Target, a cytidine deaminase from the Terrabacteria group: MSTPDDAGSMRGEAPRIEWDALLDAARAAMRRAYAPYSGYPVGAAGLVEDGRVVSGCNVENAGYGVTLCAECGMVSELVNSGGGRLVAVACVQRDGEVVMPCGRCRQLLVEHGGPECLVTAPDGTPRTVAELVPLAFGADDLA

Starting minibinder, 77 residues: NHYYEILQRDGEEIDPEKFDVIFAIAKEQVEQIKDMDPKGLDYYLRKIAFDVEDMFANHGEHVSFDNAYEMLQELAQ

Predicted starting complex, target first:
């Protein structure tokens, strides 16, 4: 658990990432998930550059192609609550354990977090979005 | 690579570099779910197969759902 001293020790830096708080938010979102078909709820939470925490849970559908990943809800809340850029993301599944985002949802993180956005990983070492999506598709590719 | 051949079985031509990247992501996703109950596993294998199609489509390439799903089923064994 970080203290105010941690927040000020790197002069001129972005807000420090309170990973434990972010994981707790992701777990809270996971508990609200709709996962009757798999039995495996997933939650996601993201820290926005302005300090907001946004979250989402997966919403399964019998038509698996329209299933909403937890990151979909998280990004929807990001935009609906004022927009901005994600700086850190955590995803958890049943029993609260960290999981990596699915391949399609990594593309959401490219769009709304960018290459330096950090994603917690099961081994405890955060990874950047750039590391997760080495062949990222971005807005410039649409030109 | 056996999985590369599965994805090209219907005559699709797939860039090996894109296959390597997308296959690595798919393999990681399968590893995260392979201990699920059989019903949950099958549900997510189908979901990941759809994701594989989409990831290739973002790079202008097509793979069939059935071939992607077969690849993922073999990965999960």
């Amino acid at each position: 658990m970080s203290t105010p001293d941690d927040a000020g020790s790197m002069r001129g830096e972005a807000p420090r990432i309170e990973w434990d708080a972010l994981l707790d938010a992701a777990r809270a979102a996971m508990r609200r998930a709709y996962a009757p078909y798999s039995g495996y709820p997933v939650g996601a939470a993201g820290l926005v550059e302005d300090g907001r925490v946004v979250s989402g849970c997966n919403v399964e559908n019998a038509g698996y192609g329209v299933t909403l990943c937890a990151e979909c809800g998280m990004v929807s809340e990001l935009v609906n609550s004022g927009g901005g850029r994600l700086v850190a993301v955590a995803c958890v599944q049943r029993d609260g354990e960290v999981v990596m985002p699915c391949g399609r949802c990594r593309q959401l993180l490219v769009e709304h977090g960018g290459p330096e956005c950090l994603v917690t990983a099961p081994d405890g070492t955060p990874r950047t979005v750039a590391e997760l999506v080495p062949l990222a598709f971005g807005a410039d590719d649409l030109a | 690579n056996h999985y590369y051949e599965i994805l090209q079985r219907d005559g699709e031509e797939i860039d090996p570099e894109k296959f390597d990247v997308i296959f690595a992501i798919a393999k990681e996703q399968v590893e995260q779910i392979k201990d699920m109950d059989p019903k949950g596993l099958d549900y997510y294998l189908r979901k990941i197969a759809f994701d594989v199609e989409d990831m290739f489509a973002n790079h202008g390439e097509h793979v069939s759902f059935d071939n992607a799903y077969e690849m993922l089923q073999e990965l999960a064994q």

The site on the target lay mostly in loops, including Y37, S38, Y40, E60, N61, T67, R94, V99, M100, C102, L135 and F137, with helices contributing Y64, G65, G103, R104 and R106. Nothing was measured; all structures and outcomes were computed. Each design was built on the best one so far, the template, and compared with it. Residues belong to the binder unless marked as the target's.

Design 1 was Q29E+Y44L, in helices 2 and 3. The starting binder could not be placed reliably, so the old contacts were unknown. Against that template, the prediction was far better. E29 lay against target C102 and hydrogen-bonded to the backbone of target G103, while L44 met target S38 and Y40. A backbone anchor and a smaller hydrophobic side chain may both have helped. This became the template.

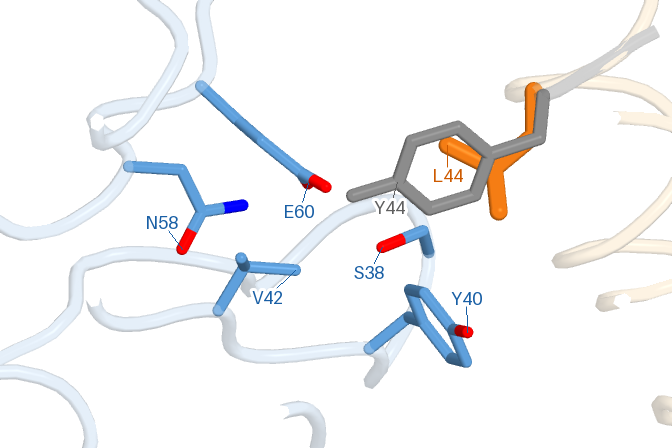
Y44L near target S38, Y40 and E60, with the old side chain gray, the new one orange and target residues blue. Dashes in these pictures mark polar contacts in a single prediction; the description keeps to bonds found in a majority of the models.

Design 2 was I25Y+F65W. I25, in helix 2, had touched target R106, and F65, in helix 4, target Y64. The variant was predicted to bind more loosely. Y25 reached target G103 and hydrogen-bonded to the backbone of target L132, but E29 lost its hydrogen bond and W65 made no lasting contact. The tyrosine may have crowded E29's anchor.

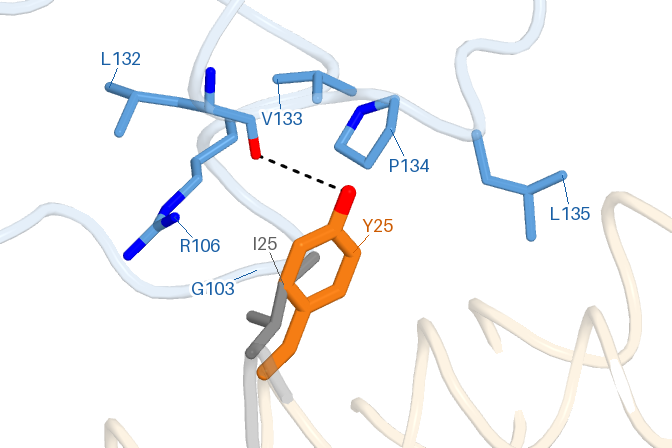
I25Y near target G103, R106 and L132.

Design 3, E28I, replaced a helix 2 glutamate that rested on target M100 and formed a salt bridge with target R106. Upon this swap, the modelled complex formed less readily. Isoleucine kept only the packing, which suggested that the charge pair mattered.

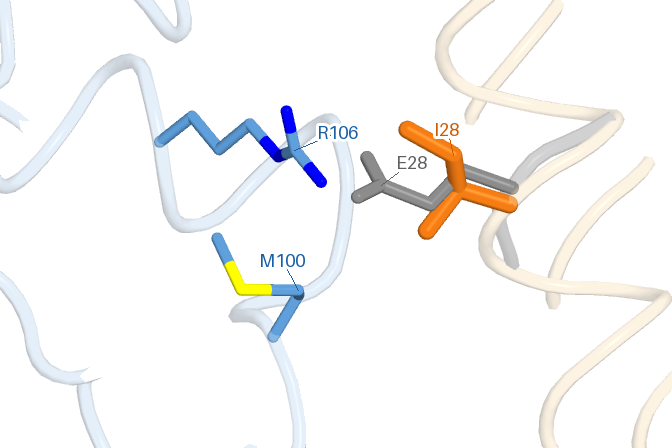
E28I beside target M100 and R106.

Design 4 was K18I+Y43V+R46W. In helix 2, K18 had grazed target L135. In helix 3, R46 had touched target Y64, and Y43 had sat among target Y37, S38, E60 and Y64, hydrogen-bonding to target T67 and the backbone of target N61. Predicted affinity declined sharply. No reliable placement remained. Losing the well-connected tyrosine was the likeliest cause, though that swap was not isolated.

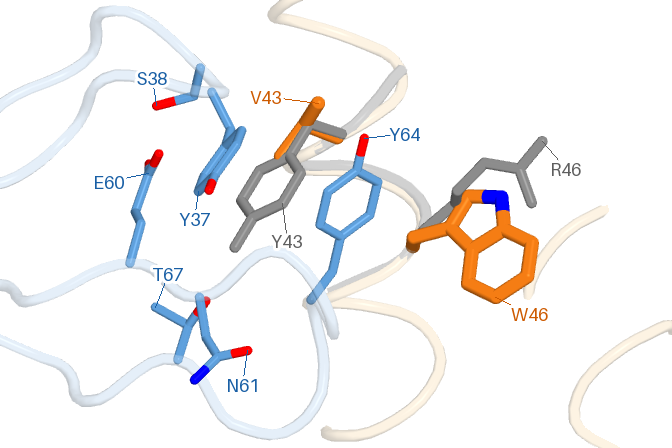
Y43V+R46W among target Y37, S38, E60, N61, Y64 and T67.

Design 5 was E17F+E28A, both in helix 2. E17 had contacted target L135, and E28 target M100 and R106. The computed association seemed to deteriorate. F17 stayed on target L135, joined by K18 and H59, but A28 made no stable contact and Q32 stopped packing on target M100. The added packing apparently did not offset these losses.

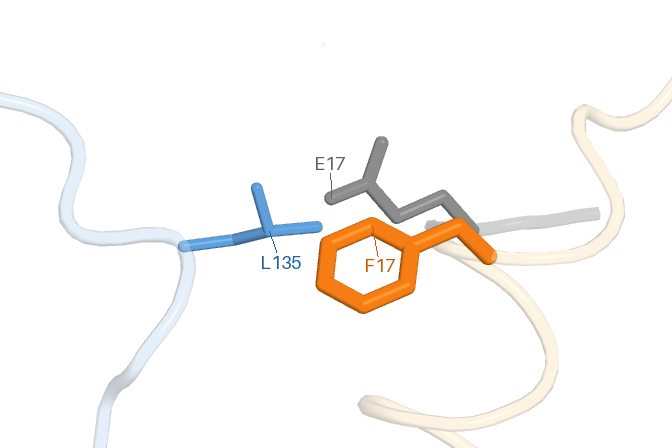
E17F beside target L135.

Design 6, E28A+N58I, changed the same salt-bridging glutamate and a helix 3 asparagine that lay against target F137. With both in place, predicted binding stayed about level. A28 again lost contact, I58 rested on target F137, and D54 paired with target R104. A more hydrophobic position 58 may have balanced the loss at 28. The template was kept.

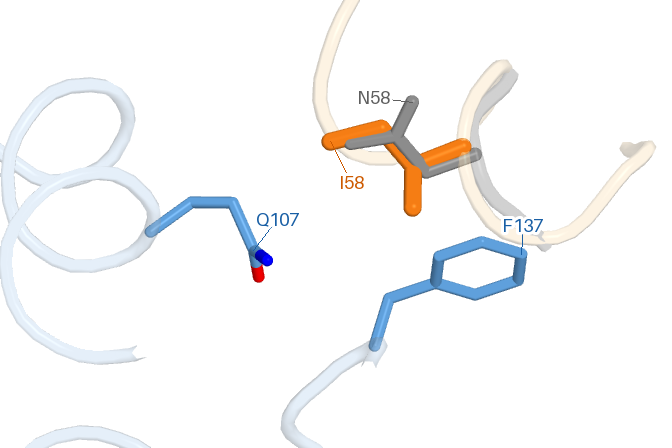
N58I near target Q107 and F137.

Design 7 was E29D+F50P. E29 had held target C102 and G103, and F50, in helix 3, had covered target G65. Against the template, the prediction was far worse. D29 retained the glutamate's contacts, whereas P50 had no consistent partner. Proline removed an aromatic surface and probably distorted the helix, though the shorter acid may also have cost something.

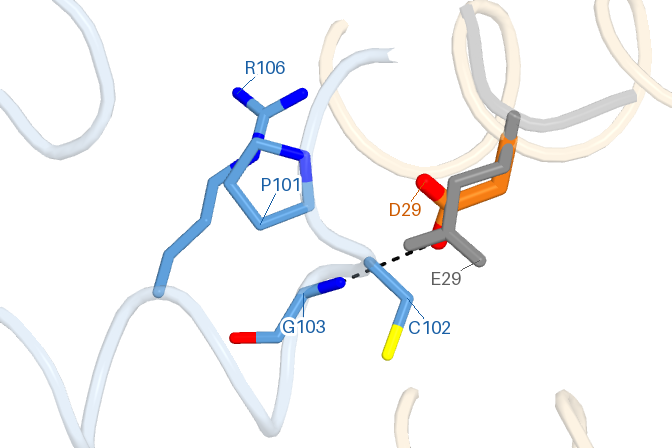
E29D near target C102, G103 and R106.

Design 8 was E28D+G40E+R46K. E28 had paired with target R106, G40 in helix 3 had brushed target Y37 and S38, and R46 had touched target Y64. This binder was expected to hold the target more loosely. D28 hardly reached its partner, E40 took up a contact with target S38 that Y43 lost, and K46 stayed on target Y64. Short reach at 28 and crowding at 40 were both plausible causes.

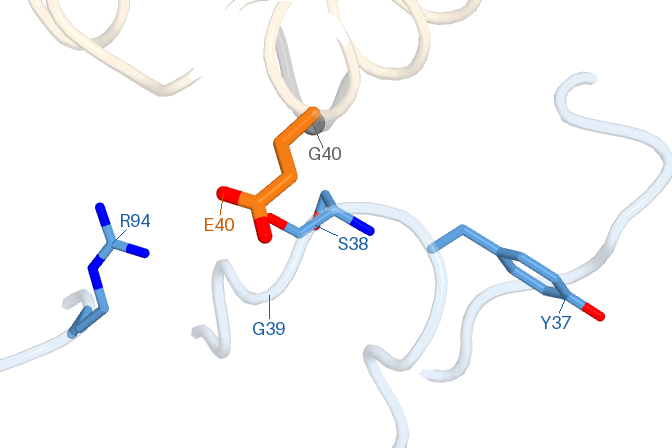
G40E near target Y37, S38 and R94.

Design 9 was N58L alone, at the asparagine facing target F137. Upon this swap, the predicted complex formed more readily. Leucine kept that contact and presumably suited the aromatic ring better than a polar amide. Elsewhere, K47 met target Y64, D51 paired with target R104, and H59 hydrogen-bonded to the backbone of target L135. This became the template.

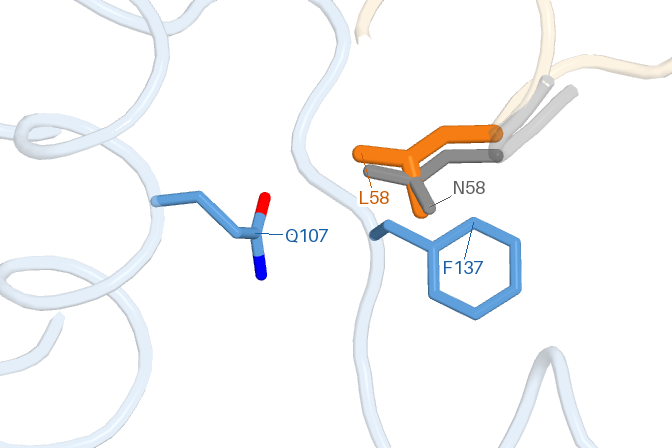
N58L near target Q107 and F137.

Design 10 was I25E+Q32I+M36D. I25 had skimmed target G103, R106 and L132. Q32, in helix 2, had touched target V99 and hydrogen-bonded to the backbone of target M100, and loop residue M36 had leaned on target Y40. Computed affinity declined steeply. The binder had no dependable pose, so contacts could not explain the result. Acids at two formerly hydrophobic positions may have been costly to bury.

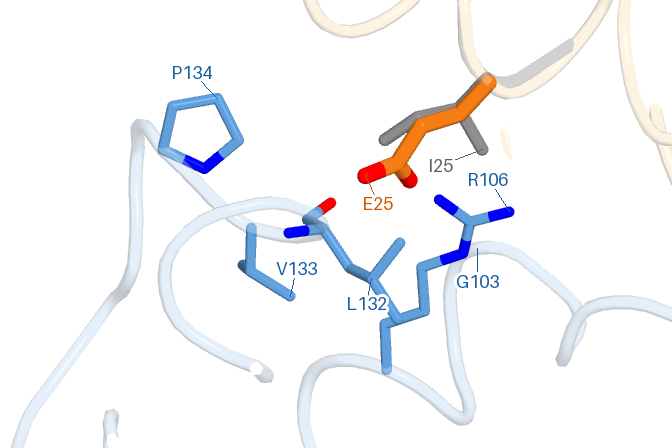
I25E, overlaid on the template's pose, near target G103, R106 and L132.

Design 11 was Q32V+L58K. Q32 had engaged target V99 and M100, and L58 target F137. The modelled association seemed to deteriorate greatly, and placement was again uncertain. Valine offered no side-chain hydrogen bond and tends to weaken helices, while lysine charged a hydrophobic contact; either could have been responsible.

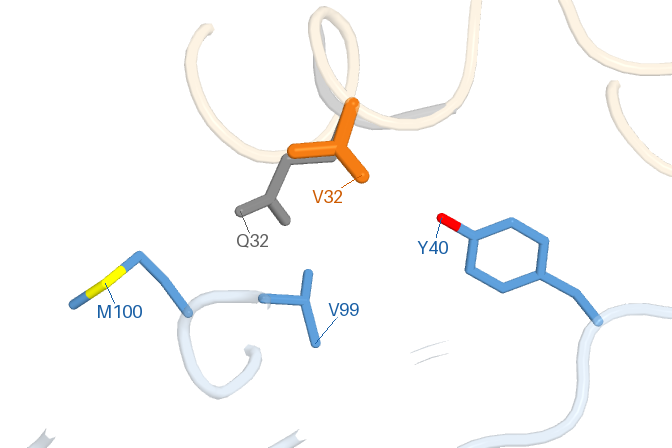
Q32V near target Y40, V99 and M100.

Design 12 was M36L+D54F. M36 had touched target Y40, and D54, in helix 3, had formed a salt bridge with target R104. With these in place, predicted binding rose. L36 stayed on target Y40, and F54 lay against target R104. Leucine may have fitted more snugly, or the phenyl ring may have suited an arginine that already had D51 as a partner. Both swaps entered the template.

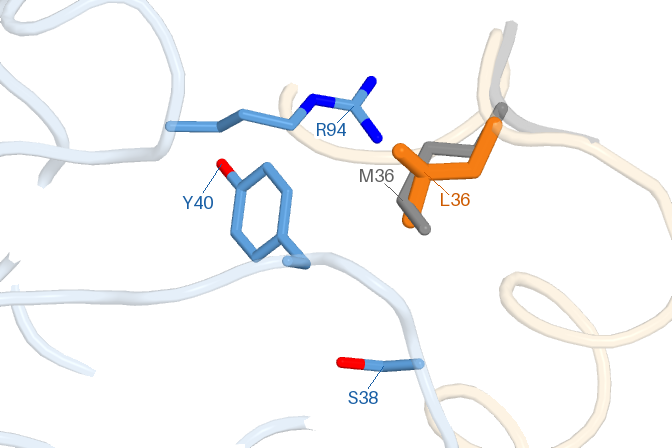
M36L near target S38, Y40 and R94.

Design 13, L36N+F54Y, changed the same positions, which had packed against target Y40 and R104 respectively. Against the template, the prediction was far worse. N36 left target Y40 and hydrogen-bonded to target R94, while Y54 kept its partner. That pointed to lost hydrophobic packing at 36, without clearing the added hydroxyl at 54.

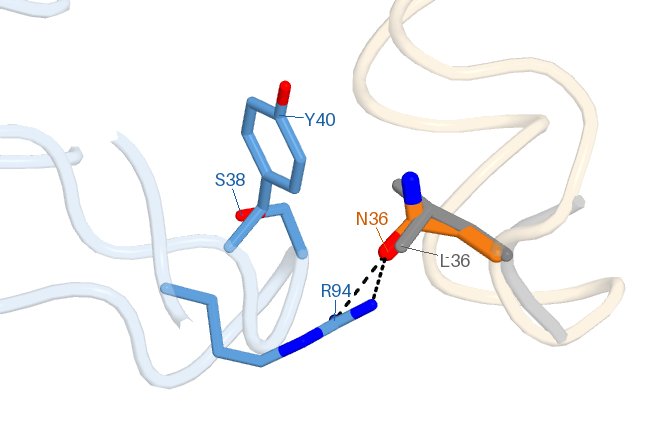
L36N near target S38, Y40 and R94.

Design 14 was K47E+F65S. Both old residues had touched target Y64, and K47, in helix 3, had sat near the like charge of target R104. The variant was predicted to bind more loosely. E47 hydrogen-bonded to target T67, S65 fell out of contact, and D51 stopped packing on target R104. Uncovering target Y64 probably outweighed any relief from repulsion, even with F50 now touching it.

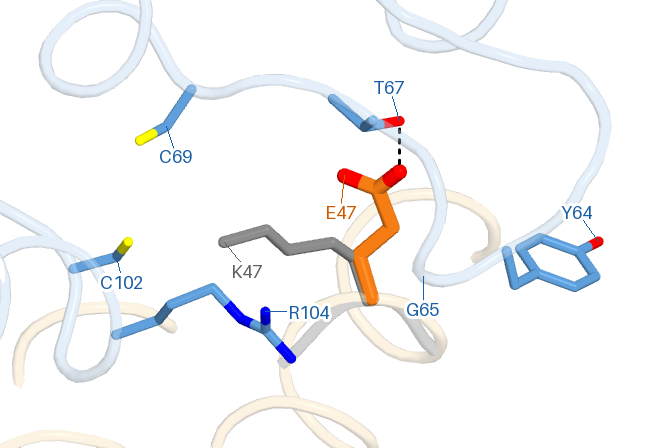
K47E near target Y64, T67 and R104.

Design 15 was E28R+L36S. E28 had engaged target M100 and R106, and L36 target Y40. Upon these swaps, the computed complex formed much less readily. R28 still touched target M100 but had no salt bridge, and S36 scarcely reached target Y40. The reversed charge and the thinner packing likely both contributed.

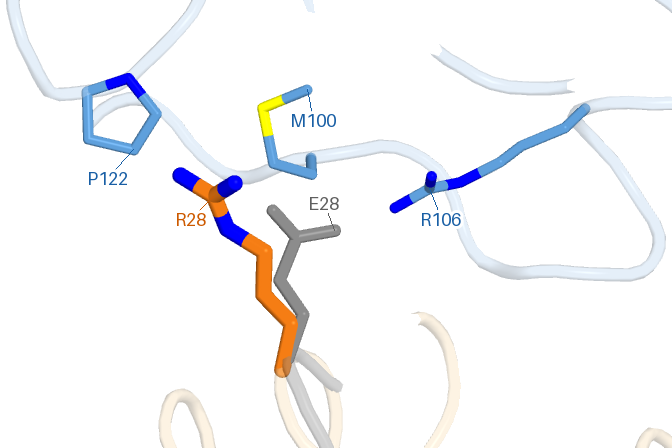
E28R near target M100, R106 and P122.

Design 16 was I25V+G40L+F65W. I25 had touched target R106, G40 had grazed target Y37 and S38, and F65 had met target Y64. Predicted affinity declined sharply. V25 and W65 kept those partners and L40 rested on target S38, so the contacts gave no clear explanation. Added bulk at 40 or 65 was a possibility.

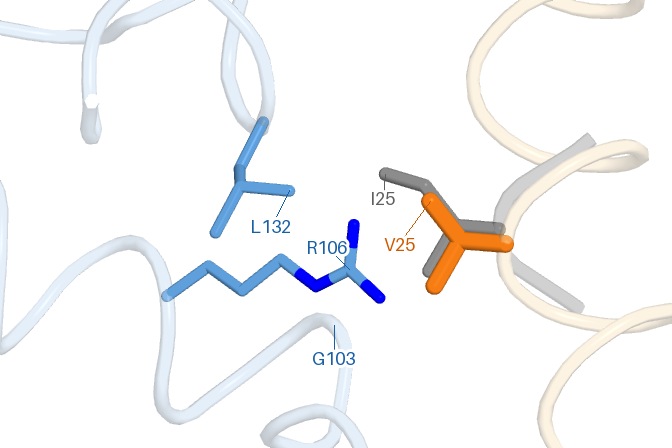
I25V near target G103, R106 and L132.

Design 17 was V21A+I25V+Q32W, all in helix 2. V21 had touched target P134 and L135, I25 target R106, and Q32 target V99 and M100, with a hydrogen bond to the latter's backbone. The modelled association seemed to improve. A21 kept target L135, and V25 target R106. W32 lay on target V99 and hydrogen-bonded through its own backbone to target R94, which also gained a salt bridge from D35. H59 reached target F137. The new links to target R94 may have helped, but no swap was isolated. All three were carried forward.

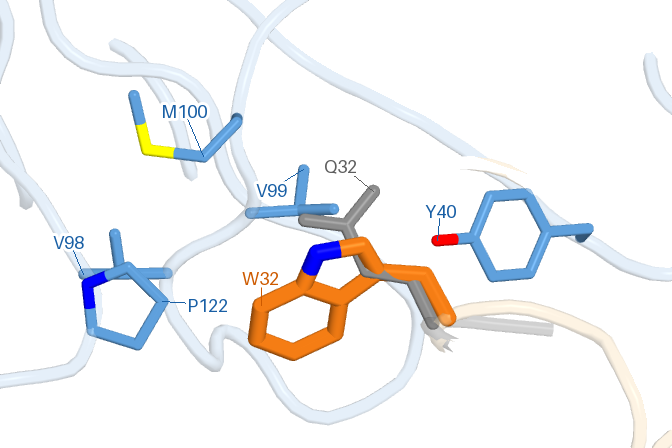
Q32W near target Y40, V99 and M100.

Design 17 was the best overall, predicted to be far better than the start, with a confidently modelled interface. It carried V21A+I25V+Q29E+Q32W+M36L+Y44L+D54F+N58L.

Final sequence: NHYYEILQRDGEEIDPEKFDAIFAVAKEEVEWIKDLDPKGLDYLLRKIAFDVEFMFALHGEHVSFDNAYEMLQELAQ

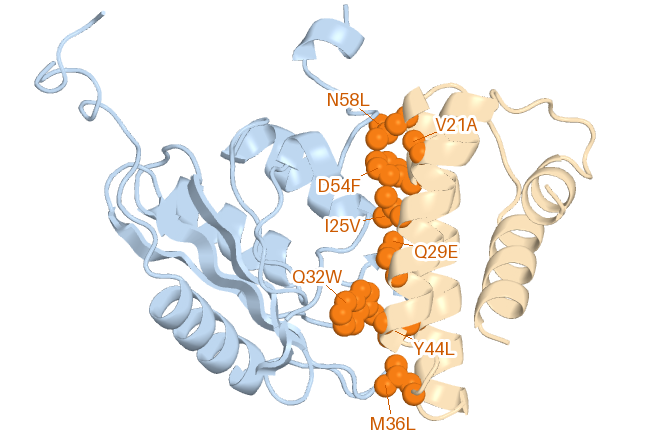
The final complex, target pale blue and binder pale orange, with side chains that differ from the start as orange spheres.

Against this target, the predictions favored an interface carried by helices 2 and 3 and the loop between them. Its polar anchors were E28 at target R106, E29 at the backbone of target G103, and Y43 at target N61 and T67, with D35 and D51 meeting target R94 and R104. Leucines suited the target's aromatic rings, at 36 and 44 for target Y40 and at 58 for target F137, while R46, K47, F50 and F65 surrounded target Y64. Small nonpolar residues at 21 and 25 and aromatics at 32 and 54 were favored in combinations, although F54 was not among the final contacts.

The predictions disfavored removing, shortening or reversing the acid at 28. On the weaker evidence of combined swaps, they also argued against polar residues at 36, lysine at 58, valine or isoleucine at 32, a bulky or acidic residue at 25, larger residues at 40, proline at 50, and replacing Y43 or F65.